# Tuning a minibinder against a SiaC family protein

The surface covered by this binder was mostly helical, with nonpolar side chains set among lysines, an arginine and a group of acidic residues. It belongs to a SiaC family regulatory phosphoprotein domain-containing protein from Cytophagales. Every structure and outcome here was computed, and none was measured.

Target sequence: MNNFKYNNESNEASPQIYLDVLSGKCSITGNSYIENARQFYKPVLSWINDYAQIGSTHQQTLKWDIKLYYINSTSKKTLVVILKKLSSYQNKGGKVSINWHCSPQDNDLLEEITLMAEASNMTINILDI

Starting binder, 63 residues: SSEEEEVEIAAESGALNEDNLYRIIDLFDAGKYDELERILNEAKFPSDETKSFIKFLLSIDKR

In silico complex, binder last:
């Protein structure tokens, strides 16, 4: 399986995404105003599925760093689908850590991250930016 | 609808896959909140995972 990389600096509505197989470092950074978030994030879900098929013999920790300033409604829903898939991987013996970088002054986003953690049954470490 | 029935069947079996999560999202995006509330409140709902996801959807602000 291959790494996944998305970086389109001319598109402010979509985040940068880097998913690395060898290191297990995964990042989603920027903004997510995407109209069709389901389509946009589909390769991310596919990457997690492919990684999980080899993960039973692979004890590396998937380390997710999420830093999103603006997230629209359809992106929030799709991000929870991603988190639920990571929770499923964890329930099958996989190792996952999730760091979500958020301003302590953004109370609305902090509340939404807490709801996403509950909805996905994932532990999310909220780190100050 | 048959889409709504498929979601209920999957929730009853205790496992939600990616397709069923998106079917729940489609109900929300179509404004079928009464159908989502019915799914939450019926005794055939075997999974806390399904309940948590529907509660999340119903709690997010529109846009």
């Amino acid at each position: 399986m291959n790494n996944f990389k998305y970086n389109n600096e001319s598109n402010e509505a979509s985040p940068q995404i880097y998913l690395d197989v060898l290191s297990g470092k995964c990042s989603i950074t920027g903004n997510s105003y995407i109209e069709n978030a389901r389509q946009f994030y589909k390769p991310v879900l596919s990457w997690i599925n492919d990684y999980a098929q080899i993960g039973s013999t692979h004890q590396q920790t998937l380390k997710w760093d999420i830093k999103l300033y603006y997230i629209n409604s359809t992106s929030k829903k799709t991000l929870v689908v991603i988190l639920k898939k990571l929770s499923s991987y964890q329930n099958k013996g996989g190792k996952v850590s999730i760091n979500w970088h958020c301003s302590p002054q953004d109370n609305d986003l902090l509340e939404e991250i807490t709801l996403m953690a509950e909805a996905s049954n994932m532990t999310i470490n909220i780190l100050d930016i | 609808s048959s889409e709504e029935e498929e979601v209920e069947i999957a929730a009853e079996s205790g496992a939600l896959n990616e397709d069923n999560l998106y079917r729940i999202i489609d109900l929300f995006d179509a404004g079928k909140y009464d159908e989502l509330e019915r799914i939450l409140n019926e005794a055939k709902f075997p999974s806390d995972e399904t309940k948590s996801f529907i509660k999340f959807l119903l709690s997010i602000d529109k846009r």

The binder made contact mainly through two helices. In helix 2, L21, Y22, I25 and F28 packed against the target, while E18, D26 and D29 formed salt bridges with target K85, R38 and K77, respectively. Helix 4 added F53, F56, L57 and I60. Each trial mutated the current lead, the best design up to that point.

## 1. F56V

Predicted affinity for the target fell after F56V. In helix 4, the F56 ring had rested on target K76, V80, L115, M116 and A119. With valine, no reliable bound structure emerged, probably because so short a side chain could not span this largely nonpolar patch. The starting design remained the current lead.

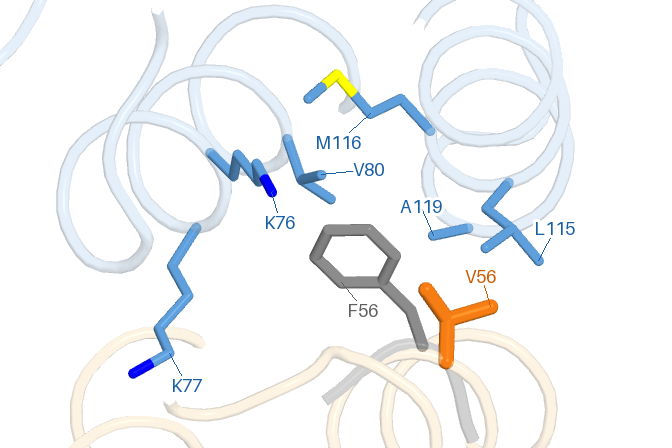
F56V beside target K76, K77, V80, L115, M116 and A119, with the old side chain gray, the new one orange and target residues blue. The close-ups each come from a single predicted structure, whose polar contacts are dashed; the text counts only contacts that most of the models share.

## 2. Y22F

When Y22F was introduced, predicted binding improved. The helix 2 tyrosine had packed against target R38, L45 and V81, and phenylalanine kept those partners while adding T78. Removing the hydroxyl may have let the ring settle more closely. Elsewhere, binder S52 gained a hydrogen bond to target K84, and F56 lost touch with K76. This became the current lead.

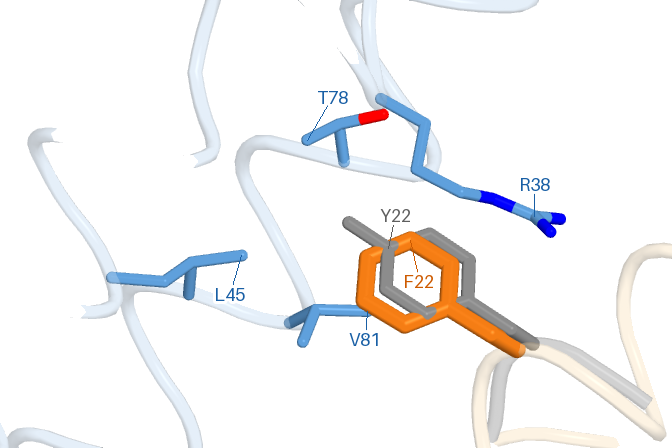
Y22F with target R38, L45, T78 and V81.

## 3. E18D

The E18D mutant was expected to bind about as well as the current lead. Glutamate had lain against target L45 and K85, forming a salt bridge with the lysine. The shorter aspartate gave up the packing but kept the bridge, suggesting that charge mattered more than length. E18 stayed.

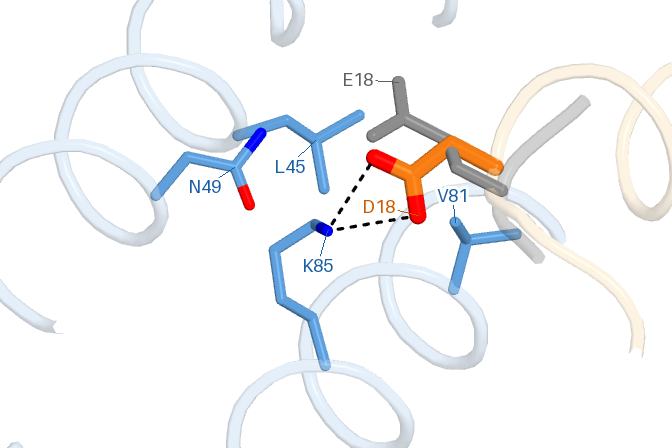
E18D with target L45, N49, V81 and K85.

## 4. E18K

Against the target, the E18K form was predicted to perform far worse than the current lead. Its placement was uncertain, but the likely explanation was simple: a positive charge had replaced the salt-bridge partner of target K85, turning attraction into repulsion. The mutation was dropped.

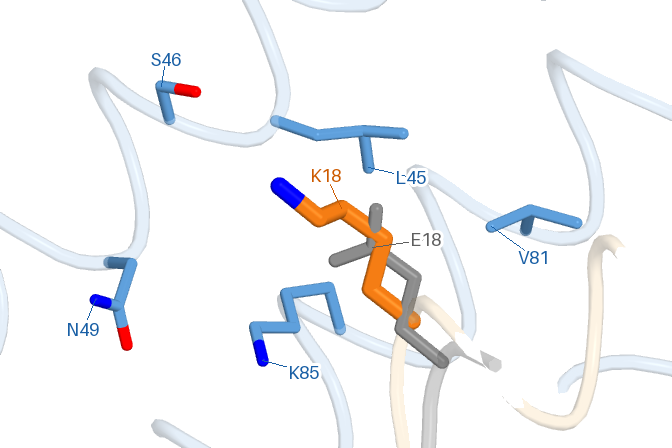
E18K with target L45, S46, N49, V81 and K85.

## 5. D29V

Computed affinity dropped sharply after D29V. The helix 2 aspartate had paired with target K77, and the mutant yielded no dependable complex. Valine can neither balance a charge nor accept a side-chain hydrogen bond, so it may have left the lysine's tip without a partner. D29 was retained.

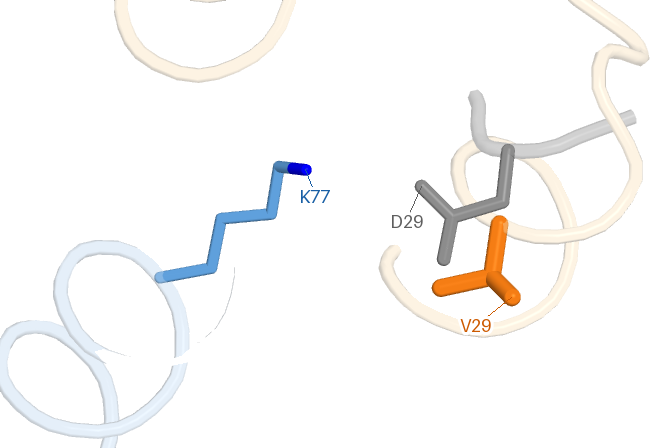
D29V with target K77.

## 6. F22Y + F53Q

With F22Y + F53Q in the current lead, predicted binding was greatly weakened, and the binder could not be placed reliably. F53 in helix 4 had covered target V80, V81 and K84. Because F22Y merely restored the starting residue, which had supported a bound structure, the likelier cause was polar glutamine replacing a ring over those valines. Neither mutation was kept.

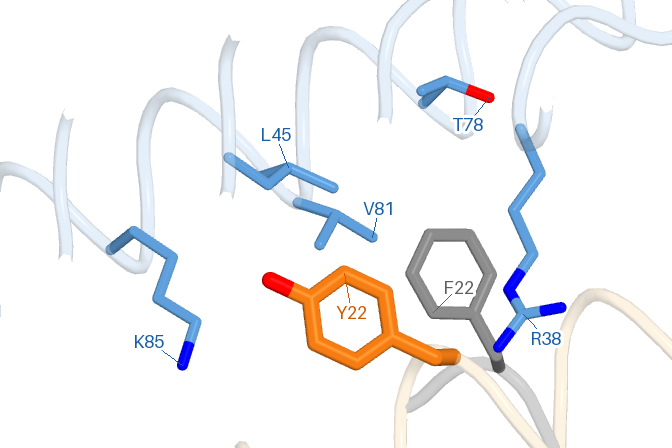
F22Y with target R38, L45, T78, V81 and K85.

## 7. G14S

The G14S mutant was predicted to bind much as the current lead did. Neither residue at this loop position made lasting contact with the target. Binder L21 lost its packing on target K84, and S52 its hydrogen bond to the A119 backbone, at no evident cost. G14 stayed.

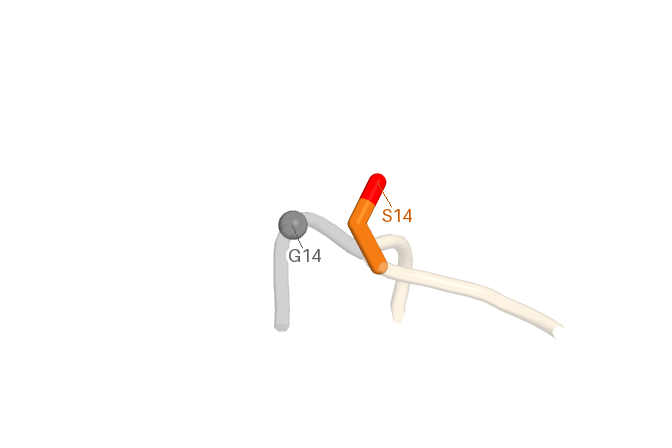
G14S, with no target residue near enough to be drawn.

## 8. L16Q + R63K

The L16Q + R63K form performed on a par with the current lead in the predictions. Loop residue L16 had packed against target K84 and K85, while terminal R63 had formed a salt bridge with E111 and touched L115. Neither replacement held a steady contact, which suggested that these peripheral interactions contributed little. The pair was not adopted.

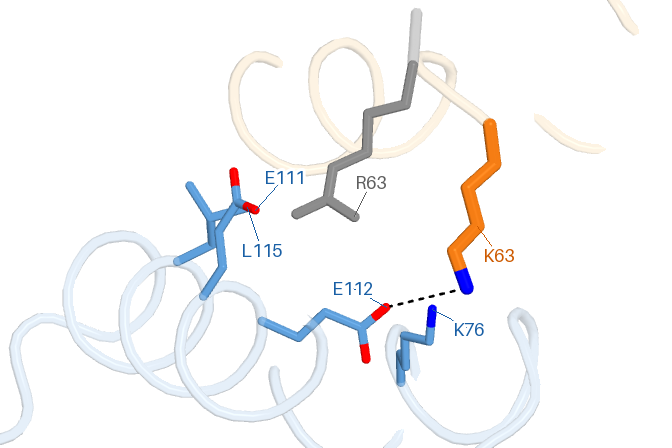
R63K with target K76, E111, E112 and L115.

## 9. F22L

Predicted affinity was reduced after F22L, and no trustworthy binding arrangement was found. Leucine is nonpolar, but it lacks the broad, flat face that F22 had presented to target R38, L45, T78 and V81. Hydrophobicity alone was apparently insufficient, and F22 remained.

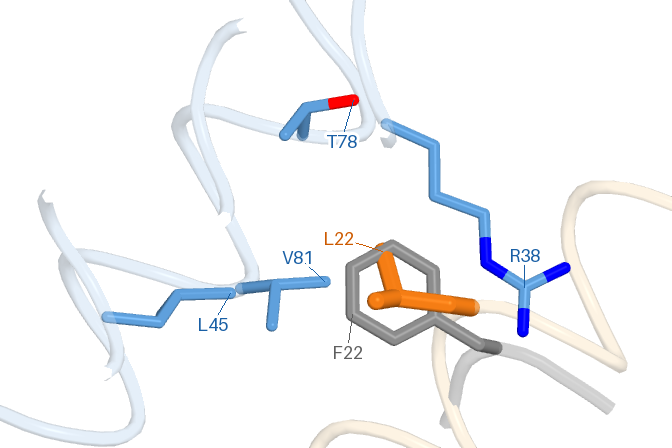
F22L with target R38, L45, T78 and V81.

## 10. F22W

Introducing F22W left modelled binding essentially unchanged. Tryptophan kept target R38, T78 and V81 but lost L45, as did binder E18. S52 lost its hydrogen bonds to the target, while F56 regained K76. The site seemed to accept a larger aromatic ring without rewarding it, so the current lead stood.

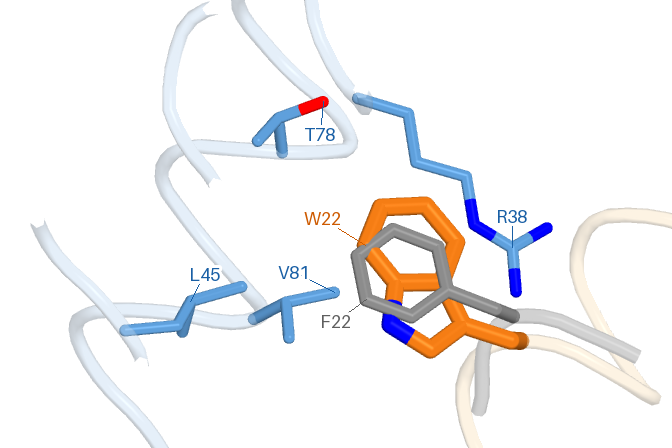
F22W with target R38, L45, T78 and V81.

## 11. I25E

The I25E mutant was expected to bind far less avidly than the current lead. I25 in helix 2 had packed against target K77, and glutamate gave no credible complex. An acid beside a lysine can look attractive, but lysine also has a long hydrocarbon stem, which probably needed nonpolar cover here. I25 was kept.

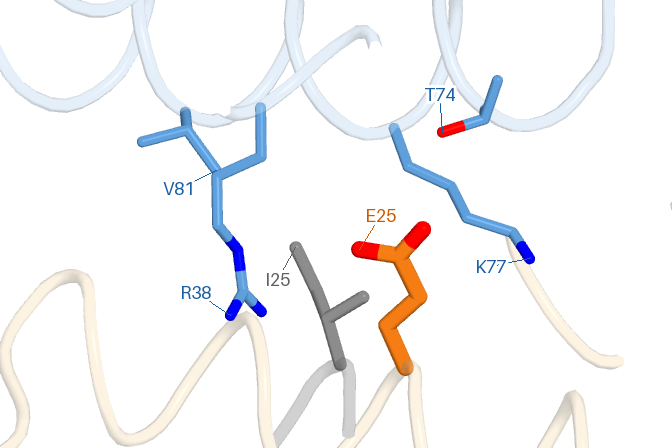
I25E with target R38, T74, K77 and V81.

## 12. S59E

The S59E form was predicted to perform far better than the current lead. Serine in helix 4 had made no persistent contact, whereas the longer glutamate lay against target L115. Binder F56 added packing on target K76 and K77, and I60 on K76, while E49 and S52 lost hydrogen bonds. Helix 4 may have seated itself better, though no salt bridge appeared at E59 to explain the gain. This became the current lead.

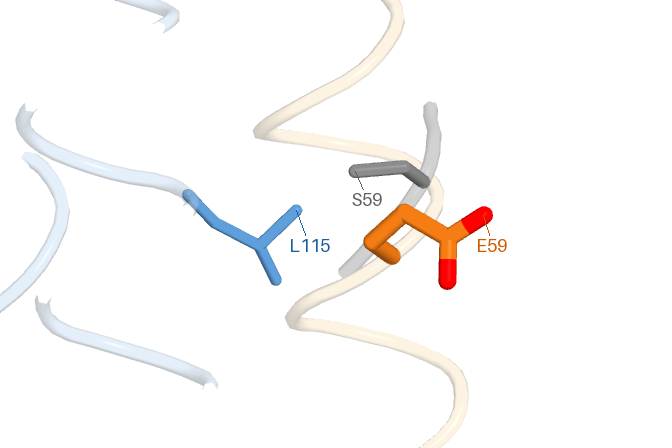
S59E with target L115.

## 13. F28S

Computed affinity improved after F28S. The helix 2 ring had only grazed target K77, whereas serine formed a hydrogen bond with it. Binder D29 gained a hydrogen bond to target T74, I60 packed on K77, and D19 replaced D26 as the partner of R38. A small polar group seemed more useful here than an underused ring. F28S was carried forward.

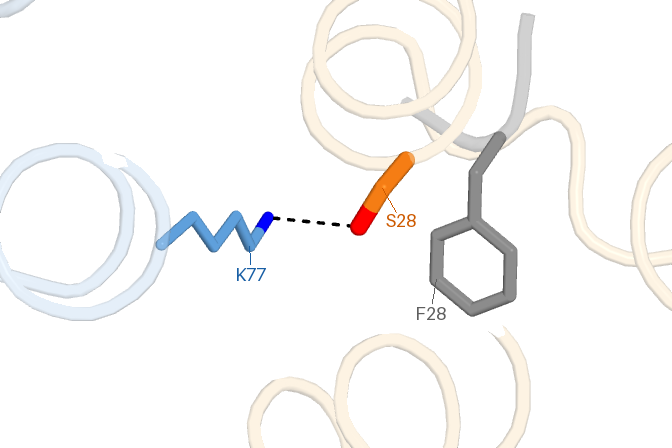
F28S with target K77.

## 14. D29N + S47N

When D29N + S47N was introduced, predicted binding hardly moved. N29 exchanged the salt bridge with target K77 for a hydrogen bond and lost T74, while loop position 47 made no steady contact in either form. Considered alongside D29V, this suggested that a neutral polar partner for K77 could suffice. The current lead was unchanged.

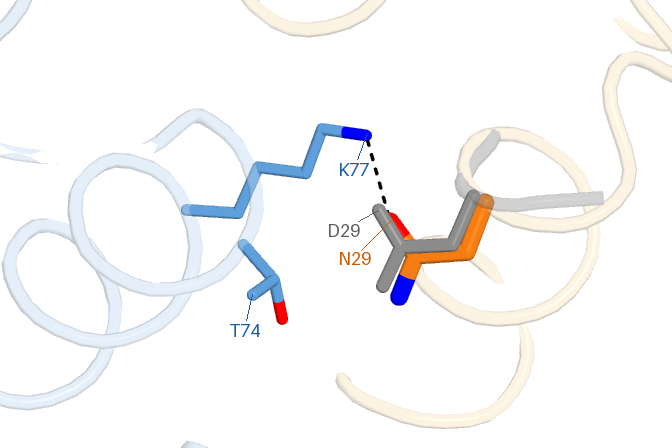
D29N with target T74 and K77.

## 15. F22Y

The F22Y mutant was expected to bind less avidly than the current lead. Tyrosine held target R38 and V81 but lost L45 and T78. Binder E18 also lost L45, D29 lost T74, and the R38 salt bridge passed back from D19 to D26. As in trial 2, the hydroxyl appeared to disturb the ring's fit. F22 stayed.

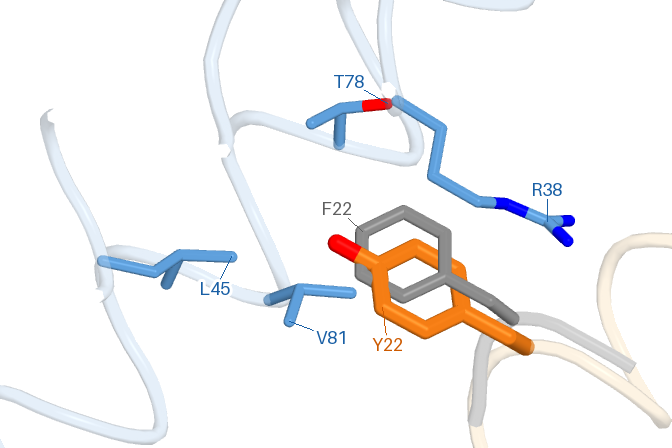
F22Y with target R38, L45, T78 and V81.

## 16. E8K

The E8K form outperformed the current lead in the predictions. This helix 1 position had no steady target contact before or after, and the only addition was binder R63 packing against target E111. The contacts offered no clear explanation, although an effect on overall charge or on the binder's fold was possible. E8K was carried forward.

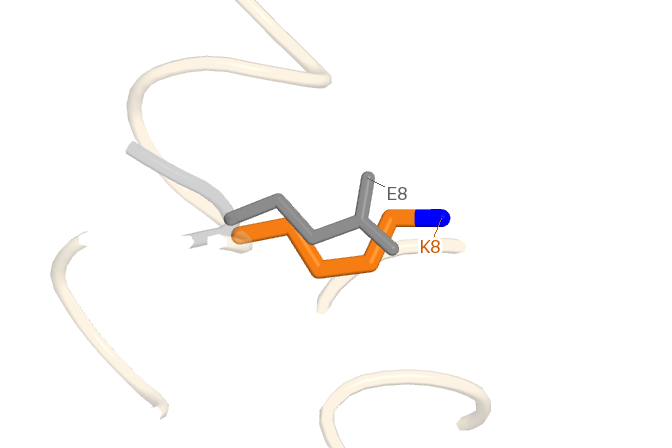
E8K, with no target residue near enough to be drawn.

## 17. L21F + F22V

Predicted affinity fell steeply after L21F + F22V. In helix 2, F21 lost leucine's contacts with target V81 and K84, and V22 kept only a glancing touch on R38. Moving the ring one position along thus removed much of the cover over V81, though neither mutation's share of the loss could be separated. Both were discarded.

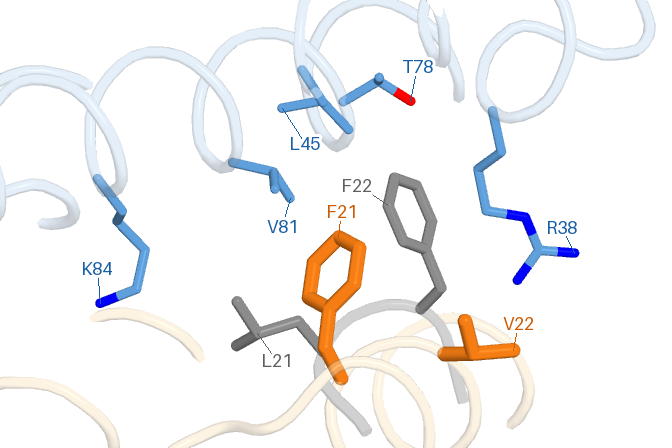
L21F + F22V with target R38, L45, T78, V81 and K84.

## 18. F56Y

With F56Y introduced, modelled binding weakened. Tyrosine retained target V80, L115, M116 and A119 and added a hydrogen bond to E112, but lost K77. Binder F53 also lost target K84, and I60 lost K76 and E112. The new hydrogen bond apparently did not repay the disturbed packing along helix 4, and F56 was kept.

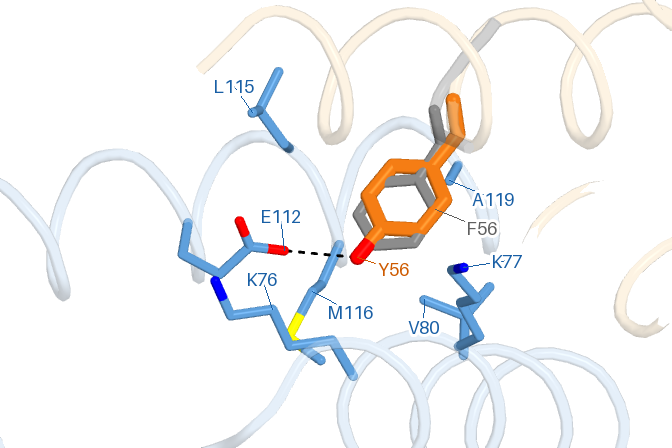
F56Y with target K76, K77, V80, E112, L115, M116 and A119.

## 19. L21Q + S52K

The L21Q + S52K mutant was predicted to bind more avidly than the current lead. Q21 preserved leucine's packing against target V81 and K84. In helix 4, S52 had scarcely reached target A119, whereas the longer K52 formed a hydrogen bond with N121. That bond may have helped, but neither mutation was tested alone. Both were kept.

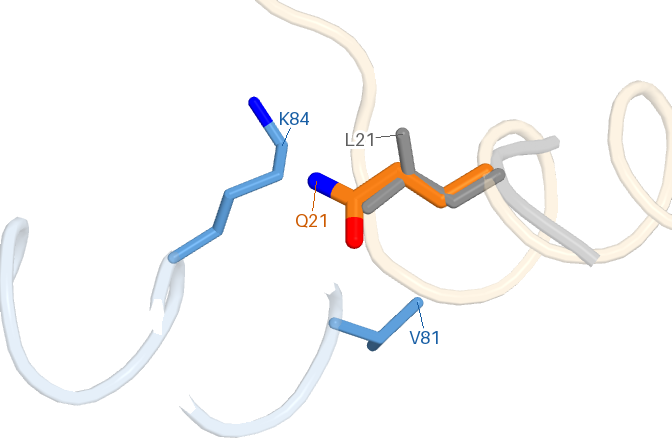
L21Q with target V81 and K84.

## The final design

The best design came from trial 19 and carried E8K + L21Q + Y22F + F28S + S52K + S59E. It was predicted to bind far better than the starting design, with a confidently modelled interface.

Final sequence: SSEEEEVKIAAESGALNEDNQFRIIDLSDAGKYDELERILNEAKFPSDETKKFIKFLLEIDKR

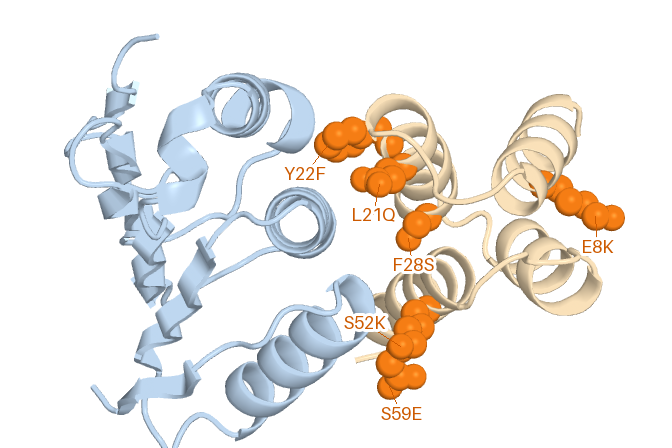
The whole final complex, with the target pale blue, the binder pale orange and side chains that differ from the start as orange spheres.

## What this target wants from a binder

The predictions favored aromatic anchors on both contacting helices. Binder position 22, over target R38, L45, T78 and V81, suited phenylalanine and tolerated tryptophan. Position 56, over V80, L115, M116 and A119, also suited phenylalanine. At both, tyrosine and the smaller aliphatic residues tried fared worse. F53, over V80 and K84, also appeared worth preserving.

Around target K77, the predictions favored nonpolar packing from binder I25, a small hydrogen-bonding residue at 28, and aspartate or possibly asparagine at 29. An acid at 18 suited target K85. Glutamate at 59, against target L115, brought a large predicted gain. The Q21 and K52 pair also helped, as did K8 for unclear reasons.

The changes to avoid, on these predictions, were a positive charge at 18, an acid at 25, valine at 29, and removal of the anchoring rings.